How do you get a grip on a surface where greasy side chains sit right next to charged ones? That was the problem posed by this site on a DUF2508 family protein from Cohnella. A binder had to cover the nonpolar groups without stranding the charges away from water or a partner.

The target's sequence: MLGRTSKRKRSSADEARAQLREEIRQARKEREVAQCLFENAMEFERIDHAIYTLEAAEKRLDILLREAKQVWGDSGEDGYSMQRVSL

The starting design, a 92-residue minibinder: SSSEEFREAREFLESTGKSLSELVREAARGSREAKRELVKLLRAVNASSSPYRVEASQIIKKILILIVRGRADPEELDRLIRRLSAILGIPQ

This is the structural model for those sequences.
């Protein structure tokens, strides 16, 4: 049986998981950039804009982490701590 | 700090009808209006010529970050509120 090469078409589910992992990684980075911009802002309008940007980044990350819980919560990828970082 | 140096900030806070602690607590519980009031307090602090202006601004920014990220440890928030109150010249 040479089956290794015969099937490497990723399933739709595998591709969706890989994409979700990358989206979470990107959302975490965007949150850290938004926090840095807020911390360094000096003018009121930049501060006001930056707090909204930080809130949006946190909300996006929360949404993605809830999706990850639905995708991996029953699928057996236990031990992957995607949801605890924000505490 | 001098009562004149942060007068705009104190007057803004009085106009809300809330103590600083009440405002921070409401923001930590998810009140969008309380978060906006903290940003307006930051604007009022930044209008000051006080040598403590930068420290006061940094404290308000840190409070907002802790609230938005959901890392609002009550003891850390309380320490920040006490220091900010001392800088602004207000009772807690």

The structures and the effects on binding all came from prediction, so take them as presumably reasonable guesses, with no measurement behind them.

The binder's helix 3 lay along the target's F44, I47, D48 and E55, while its helix 4 faced F38 and the stretch from R31 to E58. Every swap was made in the binder, and each trial was compared with the working design, the best one so far.

## Trial 1: K40Y

We began on helix 3 with K40Y, replacing a lysine that had no lasting contact with the target. Predicted binding stayed about the same, and the swap was left out. The tyrosine did reach the target's F44, but that contact brought no clear benefit here.

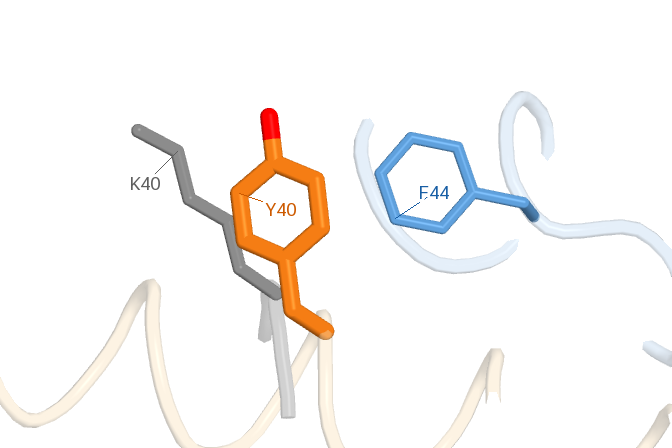
K40Y beside the target's F44, with the old side chain gray, the new one orange and target residues blue. In every panel, a dashed line is a polar contact in that particular model; the description keeps to bonds found in a majority of the models.

## Trial 2: R32Y

On the same helix, R32Y replaced an arginine that formed a salt bridge with the target's E55. This was predicted to impair binding, and the arginine stayed. The tyrosine found no steady partner, so the likely cost was a charge pair given up for nothing.

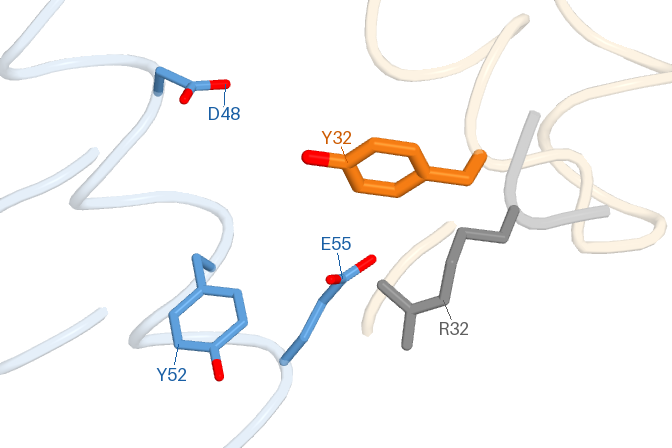
R32Y with the target's D48, Y52 and E55.

## Trial 3: K35R+N46G+I65F

Next came K35R+N46G+I65F. On helix 3, K35 paired with the target's E55, and N46 grazed its M42 and I47; on helix 4, I65 rested against its Q35, F38 and E39. Together the swaps were predicted to impair binding, and all were dropped. No reliable bound structure emerged, leaving no way to assign blame.

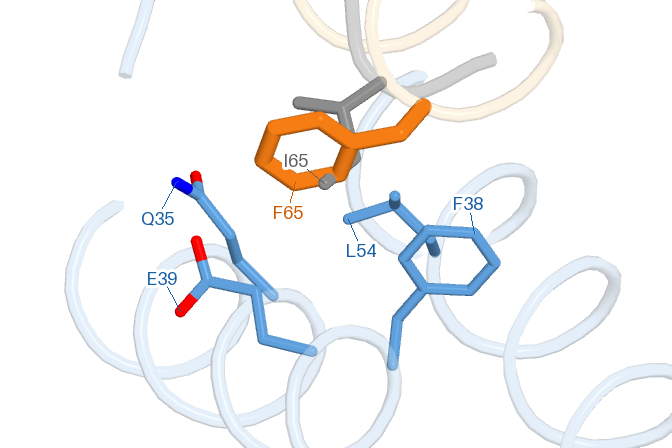
I65F with the target's Q35, F38, E39 and L54.

## Trial 4: R69N

R69N changed a busy residue on helix 4. The arginine made salt bridges with the target's E32 and E58 and a hydrogen bond to Q35, but also lay against the like-charged R31. The prediction was for impaired binding, so R69 remained. Asparagine managed only a hydrogen bond to R31. Relieving the repulsion apparently could not repay the lost reach and salt bridges.

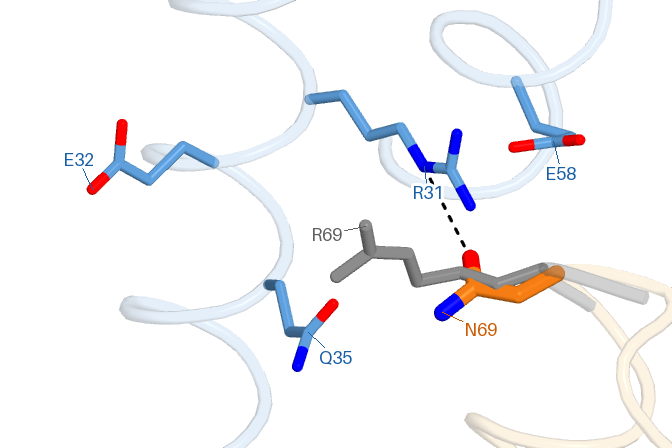
R69N among the target's R31, E32, Q35 and E58.

## Trial 5: L42D

L42D put an acid on helix 3, where leucine leaned on the target's I47. Predicted binding hardly moved, and the leucine was retained. Aspartate only brushed I47, but the binder's V39 now touched that residue and its R36 paired with the target's D48, perhaps making up the difference.

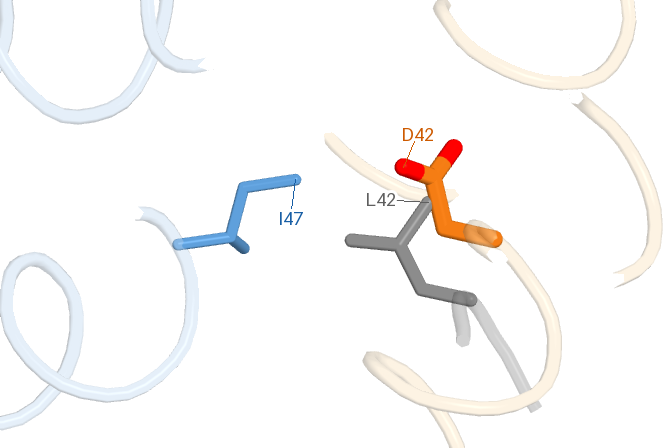
L42D next to the target's I47.

## Trial 6: K61F

With K61F, helix 4 lost a lysine that lay on the target's F38 and hydrogen-bonded to the backbone of A41. The swap was predicted to impair binding severely and was discarded. The complex could no longer be modelled with confidence. Lysine offers a flexible nonpolar stem with a hydrogen-bonding tip, and a rigid ring probably could not do both jobs.

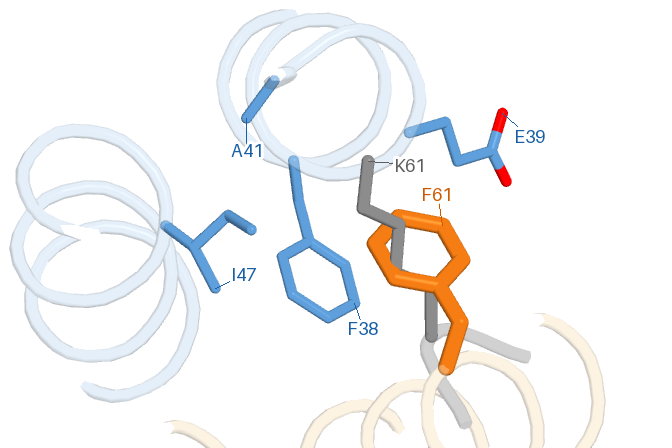
K61F with the target's F38, E39, A41 and I47.

## Trial 7: I65V

I65V trimmed a carbon from the isoleucine touching the target's Q35, F38 and E39. The predicted effect was negligible, and the working design stood. Valine let go of E39 but held Q35 and F38, suggesting that those two mattered more.

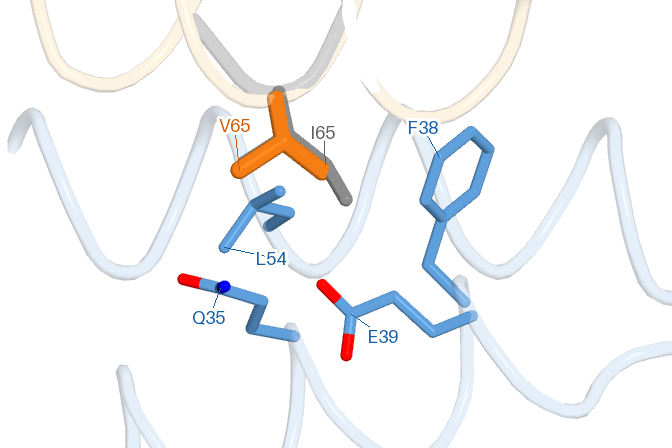
I65V with the target's Q35, F38, E39 and L54.

## Trial 8: K40Y+I65L+R69F

In K40Y+I65L+R69F, the old residues were the unengaged K40, I65 on the target's Q35, F38 and E39, and R69 with its salt bridges and awkward neighbor, the target's R31. This combination was predicted to improve binding and became the working design.

Y40 met the target's F44, L65 covered Q35 and F38, and F69 settled against R31, Q35 and L54. The binder's R32, R36 and V39 also picked up the target's Y52, D48 and I47, respectively. Broader packing and the end of the arginine repulsion may have helped, though no single swap could be credited.

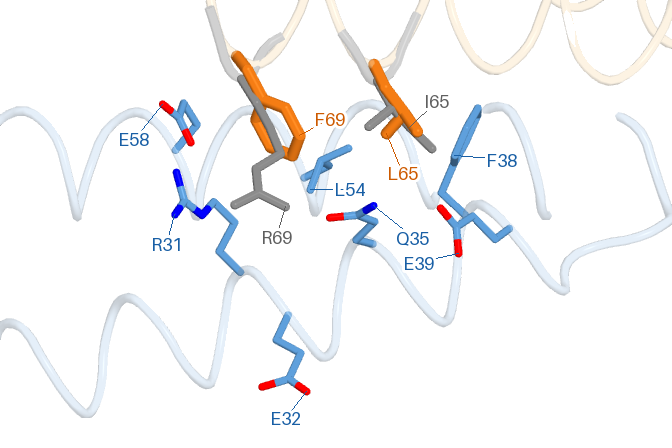
R69F and I65L with the target's R31, E32, Q35, F38, E39, L54 and E58.

## Trial 9: L42I+K61I+L65M

L42I+K61I+L65M involved L42, on the target's I47; L65, on its Q35 and F38; and K61, on F38 and now bonded to the backbone of E39. Predicted binding was badly impaired, and none was kept. There was no trustworthy structure to inspect. Losing the lysine was a suspect, given trial 6, but the other swaps could have contributed.

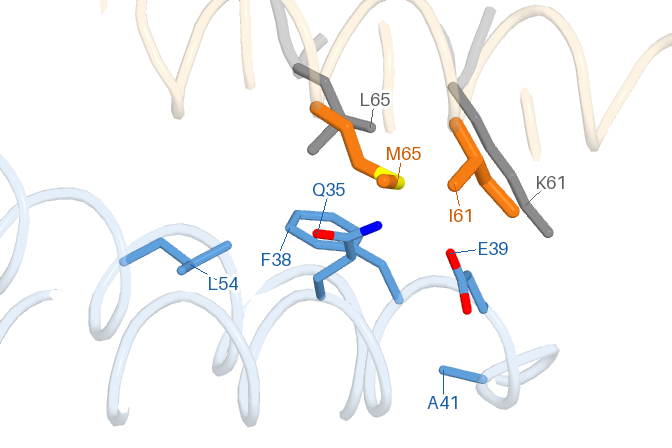
L65M and K61I with the target's Q35, F38, E39, A41 and L54.

## Trial 10: R32W+V39L+V68H

R32W+V39L+V68H brought in a tryptophan and enlarged two valines. R32 had lain against the target's Y52, V39 against F44 and I47, and V68 against L54 and E55. The set was predicted to impair binding sharply and was rejected. The binder's placement became uncertain; crowding was plausible, but could not be traced to one position.

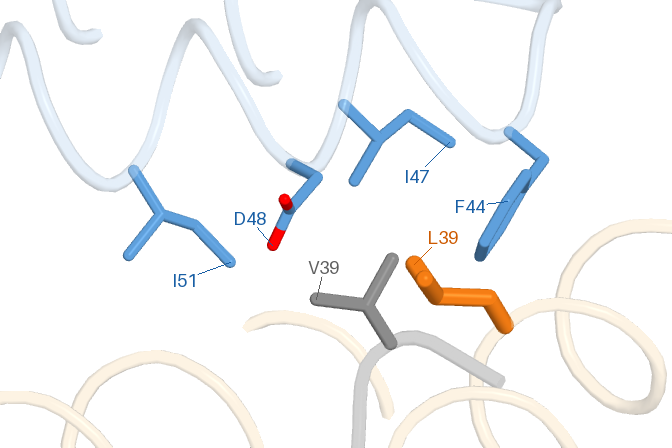
V39L with the target's F44, I47, D48 and I51.

## Trial 11: F69Y

F69Y added just a hydroxyl to the ring resting on the target's R31, Q35 and L54. It was predicted to improve binding, and the working design took it on. Tyrosine kept those contacts, reached the target's E58 and L87, and hydrogen-bonded to Q35. A ring with a polar tip seemed well matched to this partly polar patch.

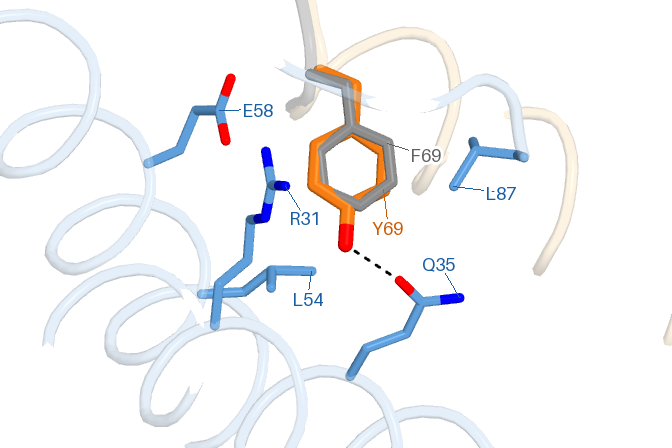
F69Y among the target's R31, Q35, L54, E58 and L87.

## Trial 12: Y69G

Y69G removed that side chain, which spanned the target's R31, Q35, L54, E58 and L87. A large impairment of binding was predicted, so the tyrosine stayed. Glycine scarcely reached E58, and the binder's R32 lost its salt bridge to the target's E55. The missing packing was the likely cause, perhaps compounded by glycine's tendency to loosen helices.

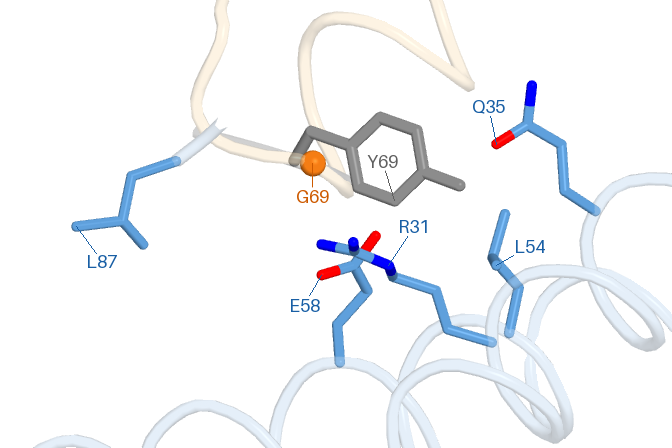
Y69G with the target's R31, Q35, L54, E58 and L87.

## Trial 13: Y40L

Back on helix 3, Y40L exchanged the ring on the target's F44 for a branched chain. This swap was predicted to impair binding and went no further. Leucine still touched F44, but the binder's R36 lost contact with it, and the binder's N46 left the target's M42. Tyrosine may have supported its neighbors in this design, although alone in trial 1 it had offered no clear predicted advantage.

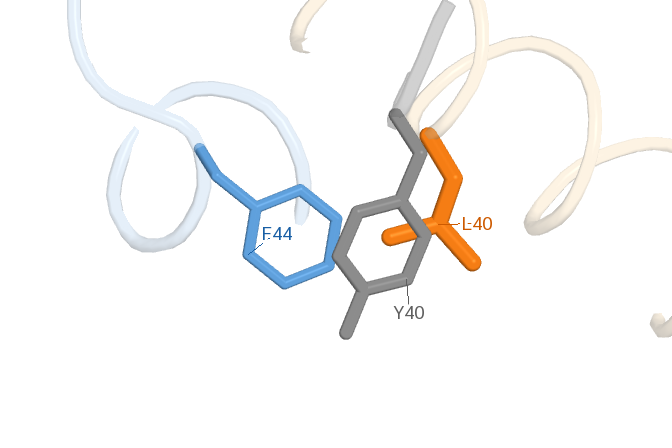
Y40L against the target's F44.

## Trial 14: V39A

One turn away, V39A shrank the valine sitting on the target's F44 and I47. The smaller residue was predicted to improve binding and joined the working design. Alanine kept both contacts, while the binder's R43 reached the target's E43 and its N46 hydrogen-bonded to the backbone of the target's M42. Less bulk probably let helix 3 sit more snugly against that loop.

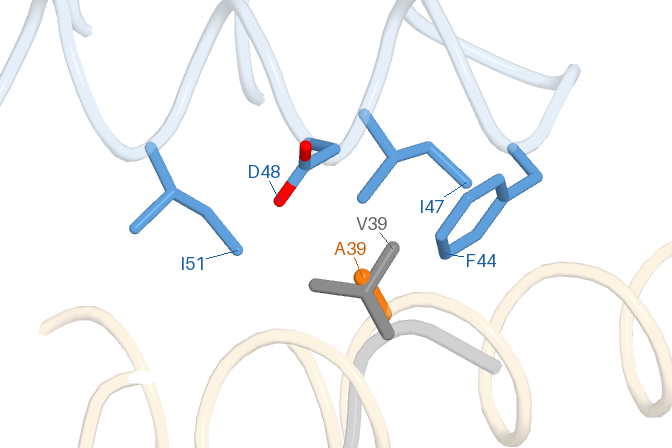
V39A with the target's F44, I47, D48 and I51.

## Trial 15: K35D

K35D reversed the charge of the lysine that lay along the target's E55 and formed a salt bridge with it. Binding was predicted to be strongly impaired, and K35 was retained. No dependable complex was obtained, but an acid facing a glutamate would presumably turn attraction into repulsion.

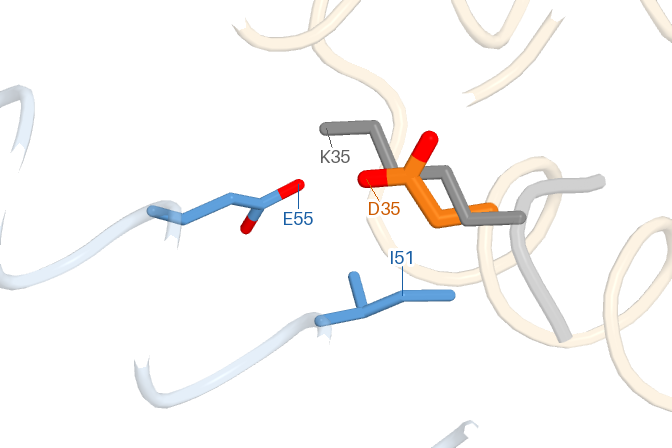
K35D near the target's I51 and E55.

## Trial 16: K62Y+V68M+Y69N

K62Y+V68M+Y69N fell entirely on helix 4. K62 skimmed the target's L87, V68 touched L54 and E55, and Y69 covered the patch around Q35. These swaps were predicted to impair binding greatly and were set aside. The binder had no convincing docked position. Losing the tyrosine would fit trial 12, though this trial did not isolate it.

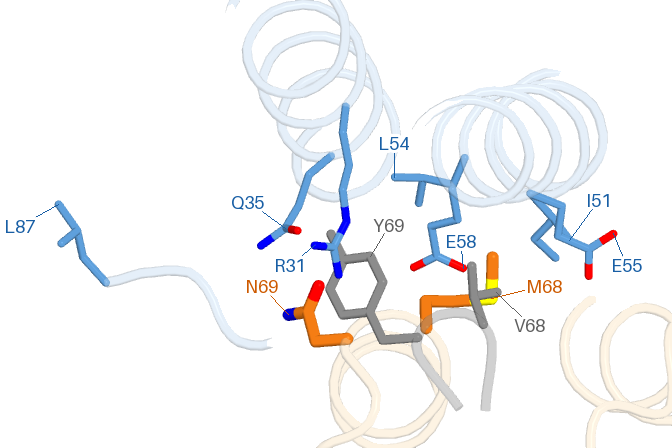
Y69N and V68M with the target's R31, Q35, I51, L54, E55, E58 and L87.

## Trial 17: L64I

L64I moved the branch of a helix 4 side chain nestled against the target's F38 and I51. Predicted binding was essentially unchanged, so leucine remained. Isoleucine touched the same pair, suggesting that either shape suited this greasy spot.

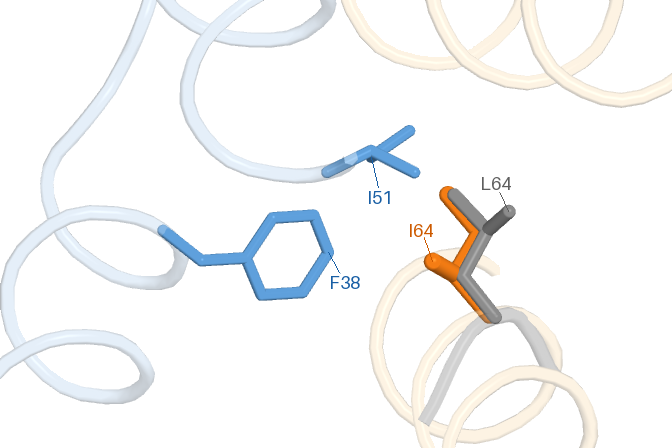
L64I against the target's F38 and I51.

## Trial 18: Q58M

Q58M replaced a helix 4 glutamine with no consistent target contact. It made little difference to predicted binding and was not adopted. Methionine found no partner either, so its nonpolar surface apparently went unused.

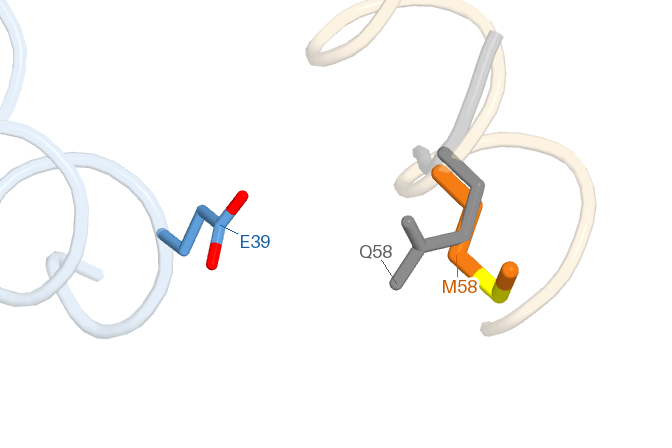
Q58M with the target's E39.

## The resulting design

The best design was the one from trial 14, carrying V39A+K40Y+I65L+R69Y, and it was predicted to bind far better than the start, with a confidently modelled interface.

Its sequence: SSSEEFREAREFLESTGKSLSELVREAARGSREAKRELAYLLRAVNASSSPYRVEASQIIKKILLLIVYGRADPEELDRLIRRLSAILGIPQ

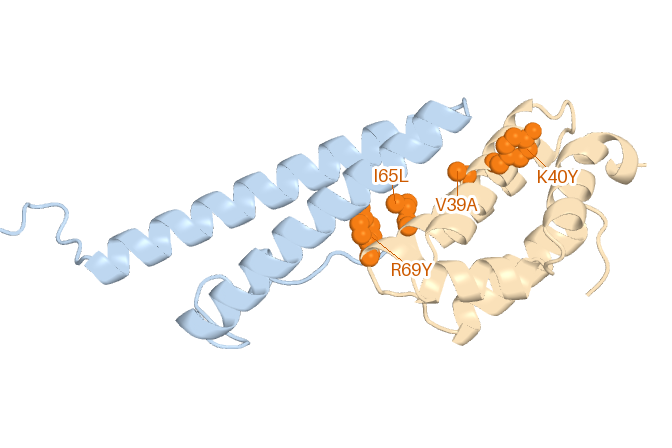
The whole final complex, with the target pale blue, the binder pale orange and side chains that differ from the start as orange spheres.

So what did this target want? On the binder's helix 4, the predictions favored tyrosine at 69, packing from the target's R31 across to L54 and hydrogen-bonding to Q35. They favored lysine at 61, lying over the target's F38 with its tip on the backbone. Aliphatic residues at 64 and 65 completed the cover of F38, with some freedom of shape. Valine at 68 met the target's L54 and E55, though it was never varied alone.

On helix 3, the predictions favored positive charges at 32 and 35, facing the target's E55, and the modelled R36 added a salt bridge to D48. Around the target's F44, they preferred a small alanine at 39 and, in the later design, tyrosine over leucine at 40. Binder positions 42 and 58 tolerated the single swaps tried.

The changes to avoid, by these predictions, were an acid at 35, an aromatic ring in place of R32 or K61, and a short side chain, or none, at 69. Extra nonpolar surface was no guarantee of a predicted gain, since size and polarity had to match the patch opposite.